Changing a minibinder against a DUF192 domain-containing protein

The target, a DUF192 domain-containing protein from Flavobacteriaceae: MKRILISGVLLAFLFASEGCKDKQESKVLTREVVFTKEGEVSLKKAANDSLLAQFNIEIADDAYQIETGLMYRTSMNDDQGMLFFLNEERIQSFYMKNTEIPLDIIFINSDKKVVNIHKNAKPFDQTSLFSEGPAIYVLEVNAGLTDLWELQPGDKVDWNH

The starting minibinder, 63 residues long: MIMQEKADKLMSAIESMSPEERRELRRIFRELVEDDREFLTEEQYSMIKAALAILKKFEEENQ

Backbone model:
Amino acid sequence: MKRILISGVLLAFLFASEGCKDKQESKVLTREVVFTKEGEVSLKKAANDSLLAQFNIEIADDAYQIETGLMYRTSMNDDQGMLFFLNEERIQSFYMKNTEIPLDIIFINSDKKVVNIHKNAKPFDQTSLFSEGPAIYVLEVNAGLTDLWELQPGDKVDWNH
Amino acid sequence: MIMQEKADKLMSAIESMSPEERRELRRIFRELVEDDREFLTEEQYSMIKAALAILKKFEEENQ
């Protein structure tokens, strides 16, 4: 560890690992939540606007939807995703609490450009997955798809709804 | 799904620093990313990159 002239309490906190020891079995859900198409998203290469993918999305745009997301869902089709509209462009943090579907999590800035991607986020993992720059949208898709599409930071995301 | 507790704590911690402390932290974190990347977990790397983005924002605002 590099020598720090900064408060030791702060640095210990920043490097503390969160335990992922608690996977609580939740009760059986009374009704399965079904994907509802609310819009479409297009992904394009920054360099030449080549279309990488186009698919259907659900939208999370209120506090409950943003906190819940794809929690408790058992599956999602490869032509489906969830687009989150966050309240403030800033460093964001997401996790996989109560989330059974393995996901690629895509952070997007106000220019509708990919900031970074957390690939293959593991079901039920409560470790924090940060945006690596200010972000105000998040797109979640099945794990592996961003590699298939060759999606990279700087690529363009667009949608209608 | 969103969980802002860690992002909030990171922002708050950096906000509480002096300009000198922020410059030193930025120097140290840049060295970790550039020279020691192979020793970082993905979570550590992600957090350090987020911290660097926050530190850059403060530098821009202080000009």

The binder began as a short N-terminal tail followed by three helices. The tail paired its backbone with the target's Ser93 and Tyr95 and set its first side chain among the target's Glu67, Thr68, Gly69, Met71, Thr99 and Glu140. Helices 1 and 3 covered the target's Ile91 and Phe130, while helix 2 lay against the target's N-terminal segment.

None of these binders was made or tested, so all structures and effects on binding are predictions. Each candidate was built from the best design so far, called the parent, and ranked against it.

L25N ranked level with the parent and was not kept. In helix 2, the binder's Leu25 had rested against the target's Ile6, whereas the polar asparagine only grazed the target's Ser7. Other contacts with that segment came and went, suggesting that this hydrophobic pairing was easy to replace.

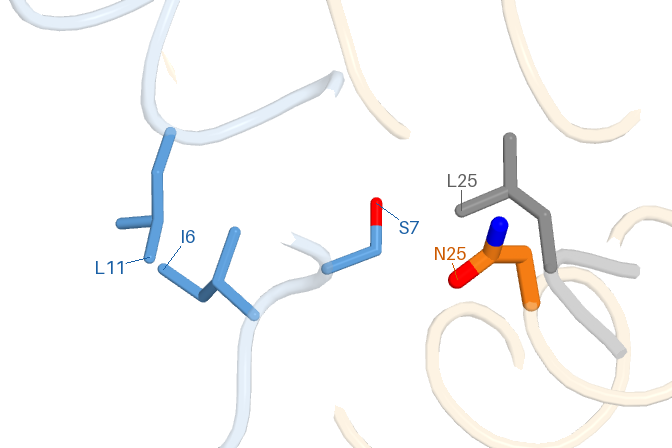
L25N near the target's Ile6, Ser7 and Leu11, with the old side chain gray, the new one orange and target residues blue. Each close-up shows one of several predicted models, with close polar atoms joined by dashes; the text follows the consensus of the predictions, so the two can differ.

M1L+E31A+L32F ranked lower. The binder's Leu1 kept the backbone hydrogen bond to the target's Tyr95, but the branched side chain no longer reached the target's Gly69, Thr99 or Glu140. In helix 2, Ala31 gave up a salt bridge to the target's Lys2, and Phe32 added little contact. Either loss could have contributed.

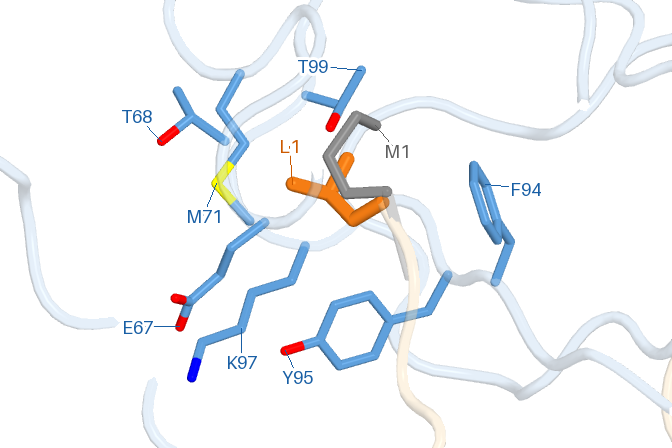
M1L among the target's Glu67, Thr68, Met71 and Tyr95.

K9R made no real difference, and the parent stayed. This helix 1 swap preserved the positive charge and traded a faint contact with the target's Phe13 for an equally faint one with its Ala16.

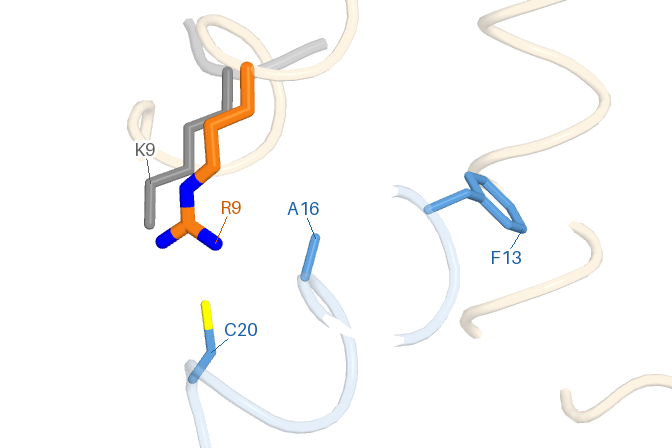
K9R beside the target's Phe13, Ala16 and Cys20.

A53S ranked far higher and became the parent. In helix 3, Ala53 had sat at the fringe of the target's Ile91, Glu132 and Gly133, and serine also brushed its Pro134. Elsewhere on the helix, the binder's Glu42 gained a hydrogen bond to the target's His118, and the binder's Ser46 settled against the target's Phe130. A small polar group may have helped seat the helix, although its own light contacts did not explain so large a gain.

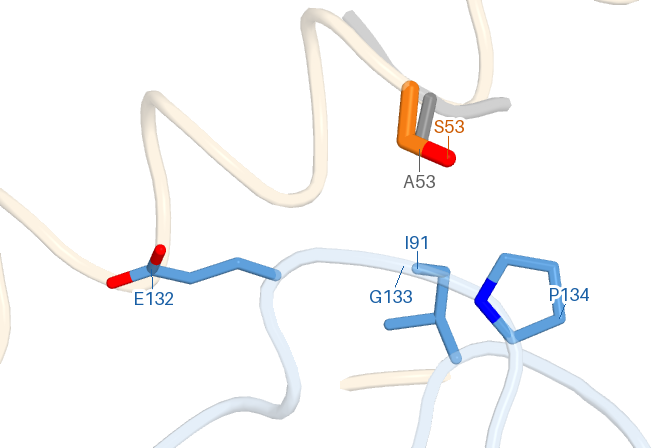
A53S beside the target's Ile91, Glu132, Gly133 and Pro134.

The candidate I2F+Q4N+K9E+E42L ranked lower. The binder's Phe2 met the same hydrophobic target residues as isoleucine had (Ile66, Leu86 and Phe94), and its Asn4 added a hydrogen bond to the backbone of the target's Ser93. Binder position 9 stayed out of contact. Leu42 in helix 3 could not replace glutamate's hydrogen bond to the target's His118. The binder also shifted, drawing its Met1 away from the target's Thr99 and Glu140, and no single swap could be blamed.

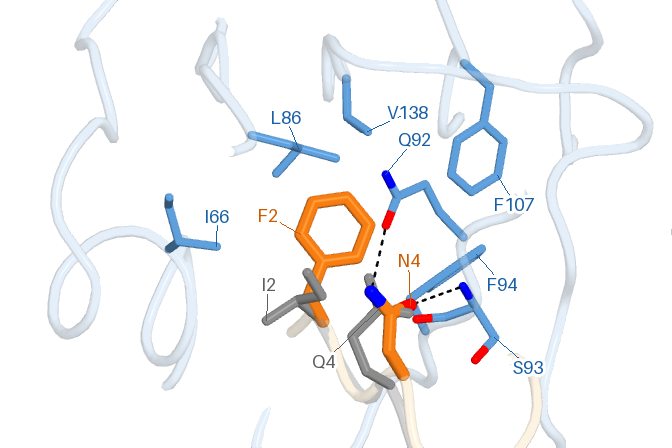
I2F+Q4N with the target's Ile66, Leu86, Gln92, Ser93 and Phe94.

With M3P, the design ranked far lower. The binder's Met3 had hydrogen-bonded through its backbone to the target's Ser93. Proline, which has no amide hydrogen to donate, lost that pairing and leaned on the target's Phe94. The binder's Met1 also lost its backbone bond to the target's Tyr95, so in this parent proline appeared to loosen the tail with little in return.

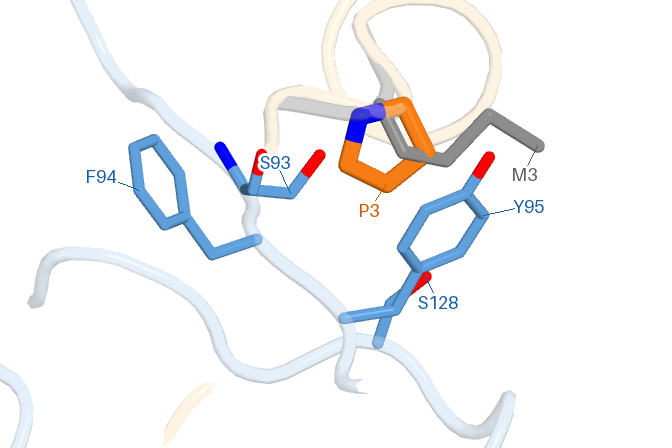
M3P next to the target's Ser93, Phe94 and Tyr95.

Q4N on its own ranked lower. The shorter amide in the binder's tail kept the hydrogen bond to the target's Gln92, added one to the backbone of its Ser93 and lay against its Arg90. These added contacts did not account for the drop.

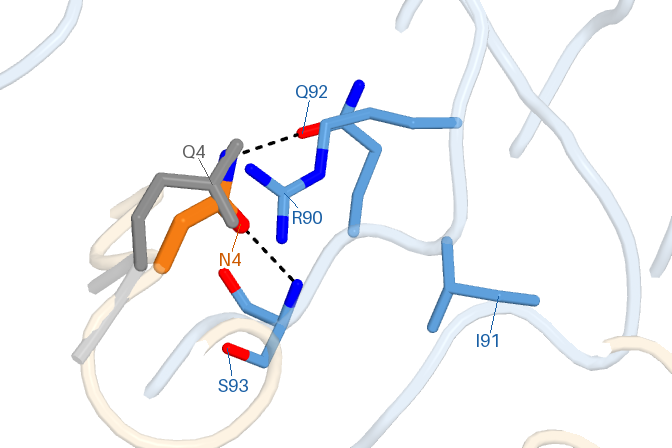
Q4N alongside the target's Arg90, Gln92 and Ser93.

M11Q left the ranking about where it was and was set aside. Neither methionine nor glutamine at this helix 1 position made lasting contact with the target, which fitted the neutral result.

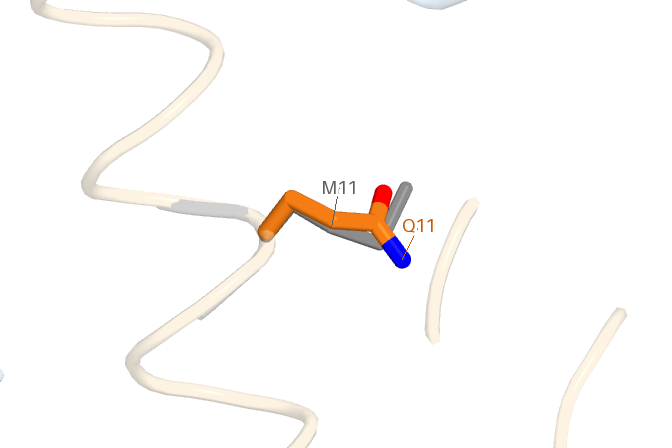
M11Q on the binder, with no target residue near enough to draw.

S46E ranked far lower. In helix 3, Ser46 had nestled against the target's Phe130 and hydrogen-bonded to its backbone. The candidate could not be placed reliably on the target, so its contacts were unknown. A longer, charged glutamate probably could not fit where the small hydroxyl had approached the main chain.

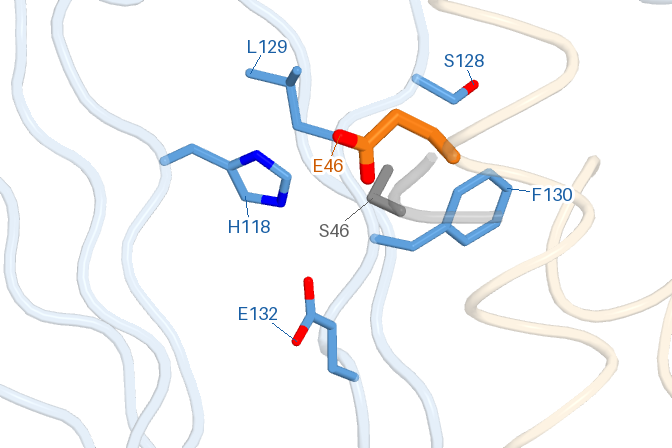
S46E with the target's His118, Leu129, Phe130 and Glu132.

The ranking for E20A+M47I+A50G was far lower, and the model gave no dependable binding arrangement. The binder's Glu20 had been outside the interface, but its Met47 and Ala50 had both covered the target's Phe130, with the alanine also meeting the target's Ile91. Branched isoleucine may have fitted poorly, and glycine both removes a methyl group and tends to weaken helices. Their effects were not separated.

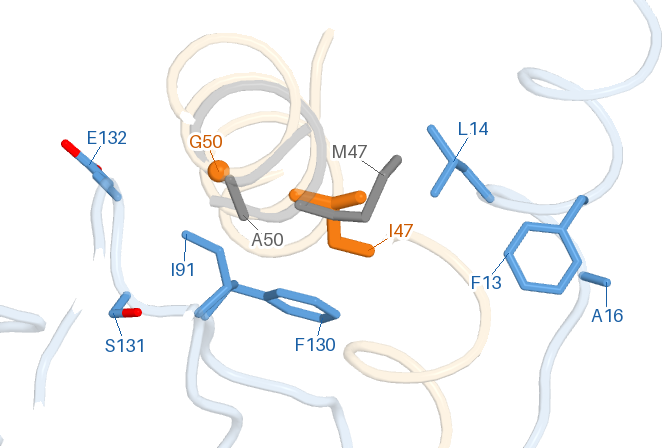
M47I+A50G near the target's Leu14, Ile91 and Phe130.

M1F ranked far below the parent. The binder's Phe1 retained the backbone bond to the target's Tyr95 and rested on the target's Glu67, Met71 and Tyr95. It lacked methionine's contacts with the target's Thr68, Gly69, Leu70, Thr99 and Glu140. Like leucine before it, the rigid ring seemed unable to enter a recess open to a slimmer side chain.

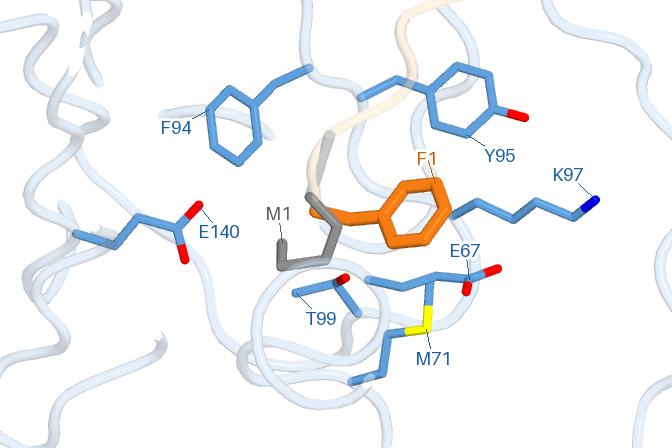
M1F among the target's Glu67, Met71, Tyr95, Thr99 and Glu140.

I54P ranked far lower and yielded no trustworthy placement. The binder's Ile54 had made a hydrophobic contact with the target's Ile91. Proline removed that side chain and probably distorted helix 3 as well, since it cannot supply the usual helical hydrogen bond.

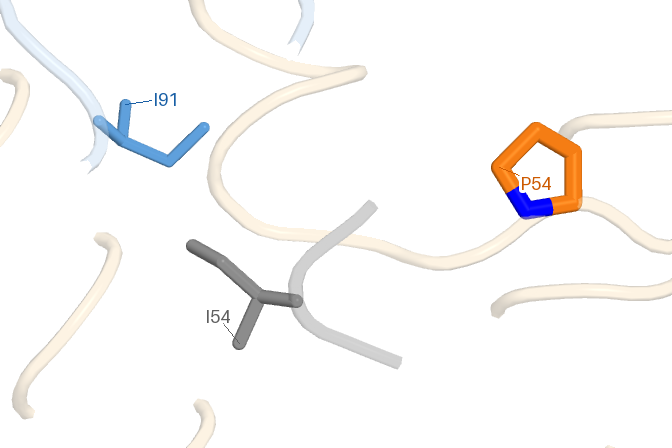
I54P, laid onto the parent's pose, beside the target's Ile91.

M1N+Q4N+E15D ranked higher, and all three swaps were carried forward. Where methionine's side chain had relied on packing, the binder's Asn1 hydrogen-bonded to the target's Thr99 and to the backbone of its Leu70 and Tyr95. The tail also gained main-chain bonds to the target's Ile66 and Glu67. The binder's Asn4 again reached the target's Arg90 and Ser93, while binder position 15 remained out of contact. Because Q4N alone had ranked lower, a plausible reading was that Asn1 satisfied polar groups in the recess and changed what suited position 4.

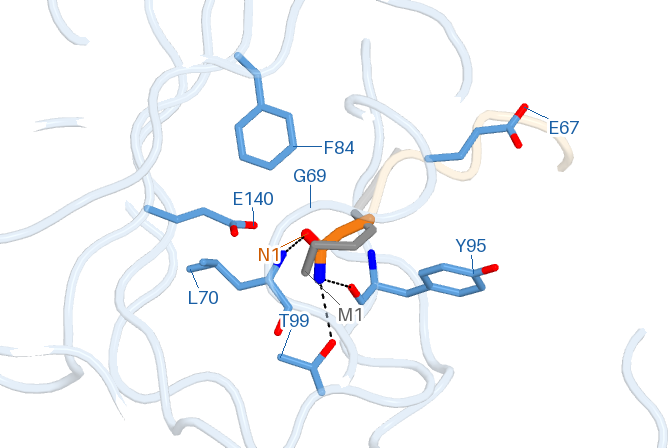
M1N surrounded by the target's Gly69, Leu70, Tyr95, Thr99 and Glu140.

The reversal N4Q ranked far lower than this new parent. The binder's Gln4 still bonded to the target's Gln92 but let go of the target's Arg90 and Ser93. The binder's Asn1 rearranged too, gaining some contacts while losing its backbone bonds to the target's Ile66 and Glu67. Asparagine at position 4 was therefore favored here, probably because the tail residues worked as a unit.

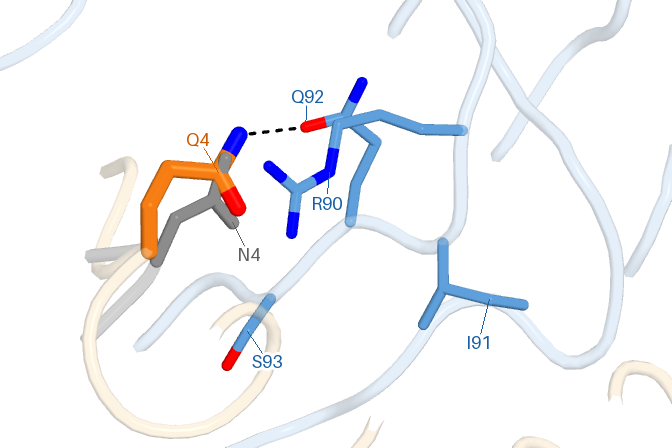
N4Q alongside the target's Arg90, Ile91, Gln92 and Ser93.

K9E+M11Q+V33A came out lower in the ranking. In helix 1, Glu9 lost lysine's contact with the target's Phe13, and Gln11 lost methionine's light touch on the target's Arg90 and Ile91. Binder position 33 made no lasting contact in either form. The tail also shed backbone bonds to the target's Ile66 and Ser93, so the cost may have been partly indirect.

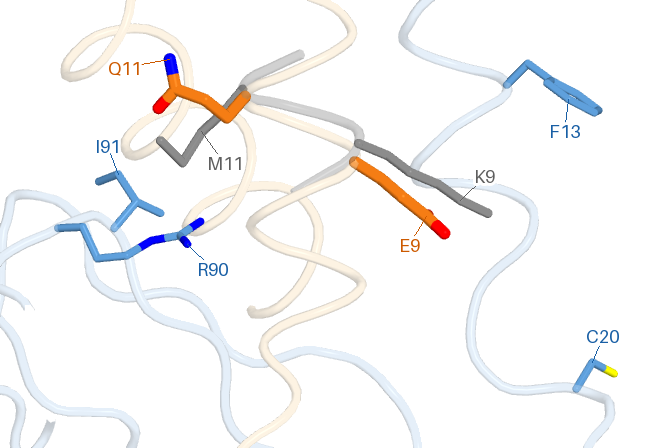
K9E+M11Q with the target's Phe13, Arg90 and Ile91.

M3P+D8Y+K9E+M11Q ranked higher and took over as the parent. In helix 1, Tyr8 lay against the target's Arg90 in place of aspartate's salt bridge, Glu9 left the target's Phe13, and Gln11 only skimmed the arginine. The binder's Pro3 now sat on the target's Ile66 and Phe94, the patch originally occupied by the binder's Ile2.

Its neighbors had moved along too. The binder's Ile2 paired with the backbone of the target's Tyr95, and the binder's Asn4 took over the pairing with the target's Ser93. This shift of register could explain why proline was now accommodated, as position 3 no longer had to donate a hydrogen bond. The gain itself belonged to the four swaps together.

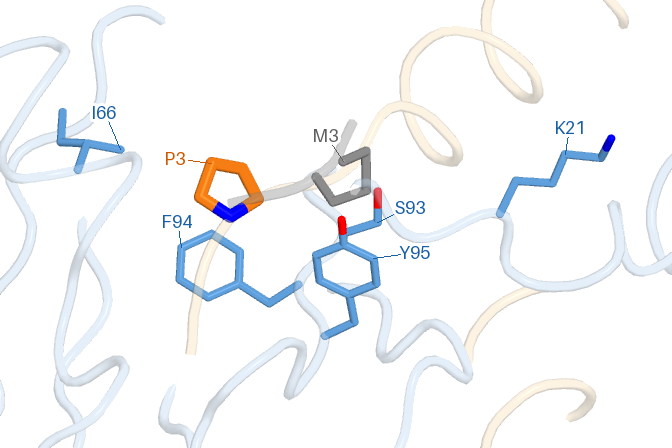
M3P with the target's Ile66, Ser93, Phe94 and Tyr95.

I2P ranked about the same and was not adopted. The binder's Pro2 preserved isoleucine's contacts with the target's Glu67, Met71 and Tyr95, including the backbone bond to the tyrosine, presumably through the carbonyl that proline still offers. The binder's Glu42 lost the target's His118 while other contacts formed, with no clear net effect.

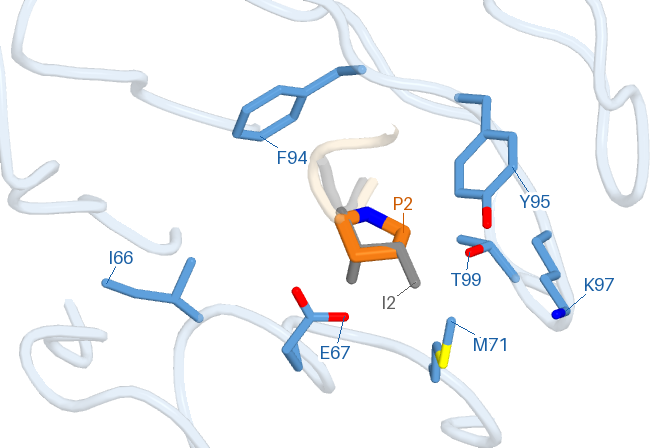
I2P among the target's Glu67, Met71 and Tyr95.

P3A+Y8N+L25D+I48V ranked far lower. The binder shifted, with its Ala3 resuming backbone pairing to the target's Ser93 and its Ile2 returning to the target's Ile66. Its Asn1 lost packing against the target's Gly69, Leu70 and Thr99. In the binder's helices, Asn8 hydrogen-bonded to the target's Arg90, Asp25 brought a charge near the target's hydrophobic Leu10, and position 48 stayed clear of the interface. The tail seemed to have slipped back to its earlier register, though the other swaps may also have been costly.

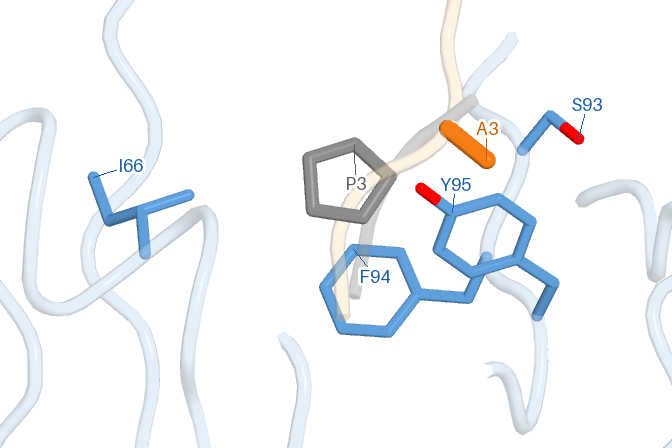
P3A next to the target's Ile66, Ser93, Phe94 and Tyr95.

R27I ranked on a par with the parent, which was retained. In helix 2, Arg27 had sat close to the target's Arg3, and isoleucine removed that pairing of like charges without forming a contact of its own. Any repulsion there was apparently minor.

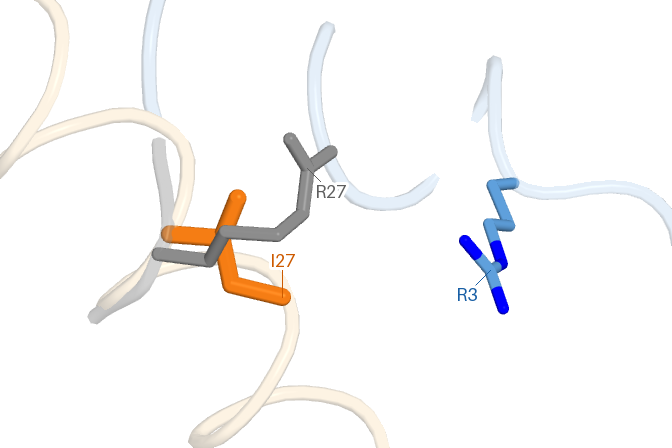
R27I near the target's Arg3.

The best design overall carried M1N+M3P+Q4N+D8Y+K9E+M11Q+E15D+A53S. It ranked far higher than the starting binder, and its interface was predicted with confidence.

Its sequence: NIPNEKAYELQSAIDSMSPEERRELRRIFRELVEDDREFLTEEQYSMIKAALSILKKFEEENQ

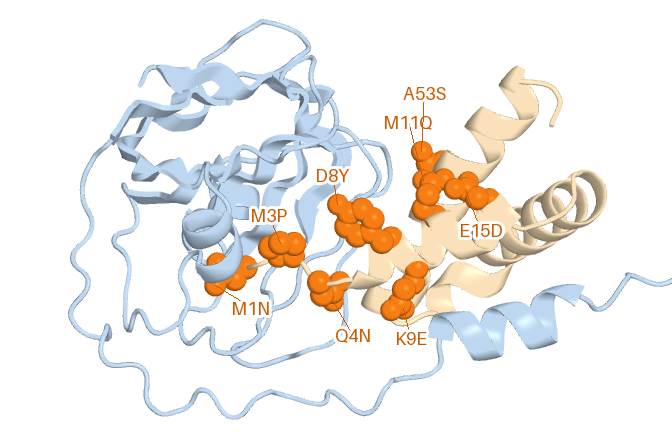
The whole final complex, with the target pale blue, the binder pale orange and side chains that differ from the start as orange spheres.

For this target, the predictions favored a binder tail whose backbone paired with the target's Ser93 and Tyr95. In the best arrangement, a small amide at binder position 1 hydrogen-bonded to the target's Leu70 and Thr99. Isoleucine or proline at position 2 rested on the target's Met71 and Tyr95, proline at position 3 covered the target's Ile66 and Phe94, and asparagine at position 4 engaged the target's Ser93. These preferences came as a set, since M3P and Q4N each ranked lower when introduced alone beside the binder's Met1.

They also favored close coverage of the target's Ile91 and Phe130 by helix 3, with small Ser46 and Ala50, hydrophobic Met47 and Ile54, and serine at position 53, the one swap to bring a large gain alone. In helix 1, Ala7 joined that patch and Tyr8 met the target's Arg90. Single swaps at binder positions 9, 11, 25 and 27 changed little. The predictions disfavored an aromatic ring at position 1, glutamine at position 4 once Asn1 was present, glutamate at position 46, and candidates that put proline or glycine into the contact face of helix 3.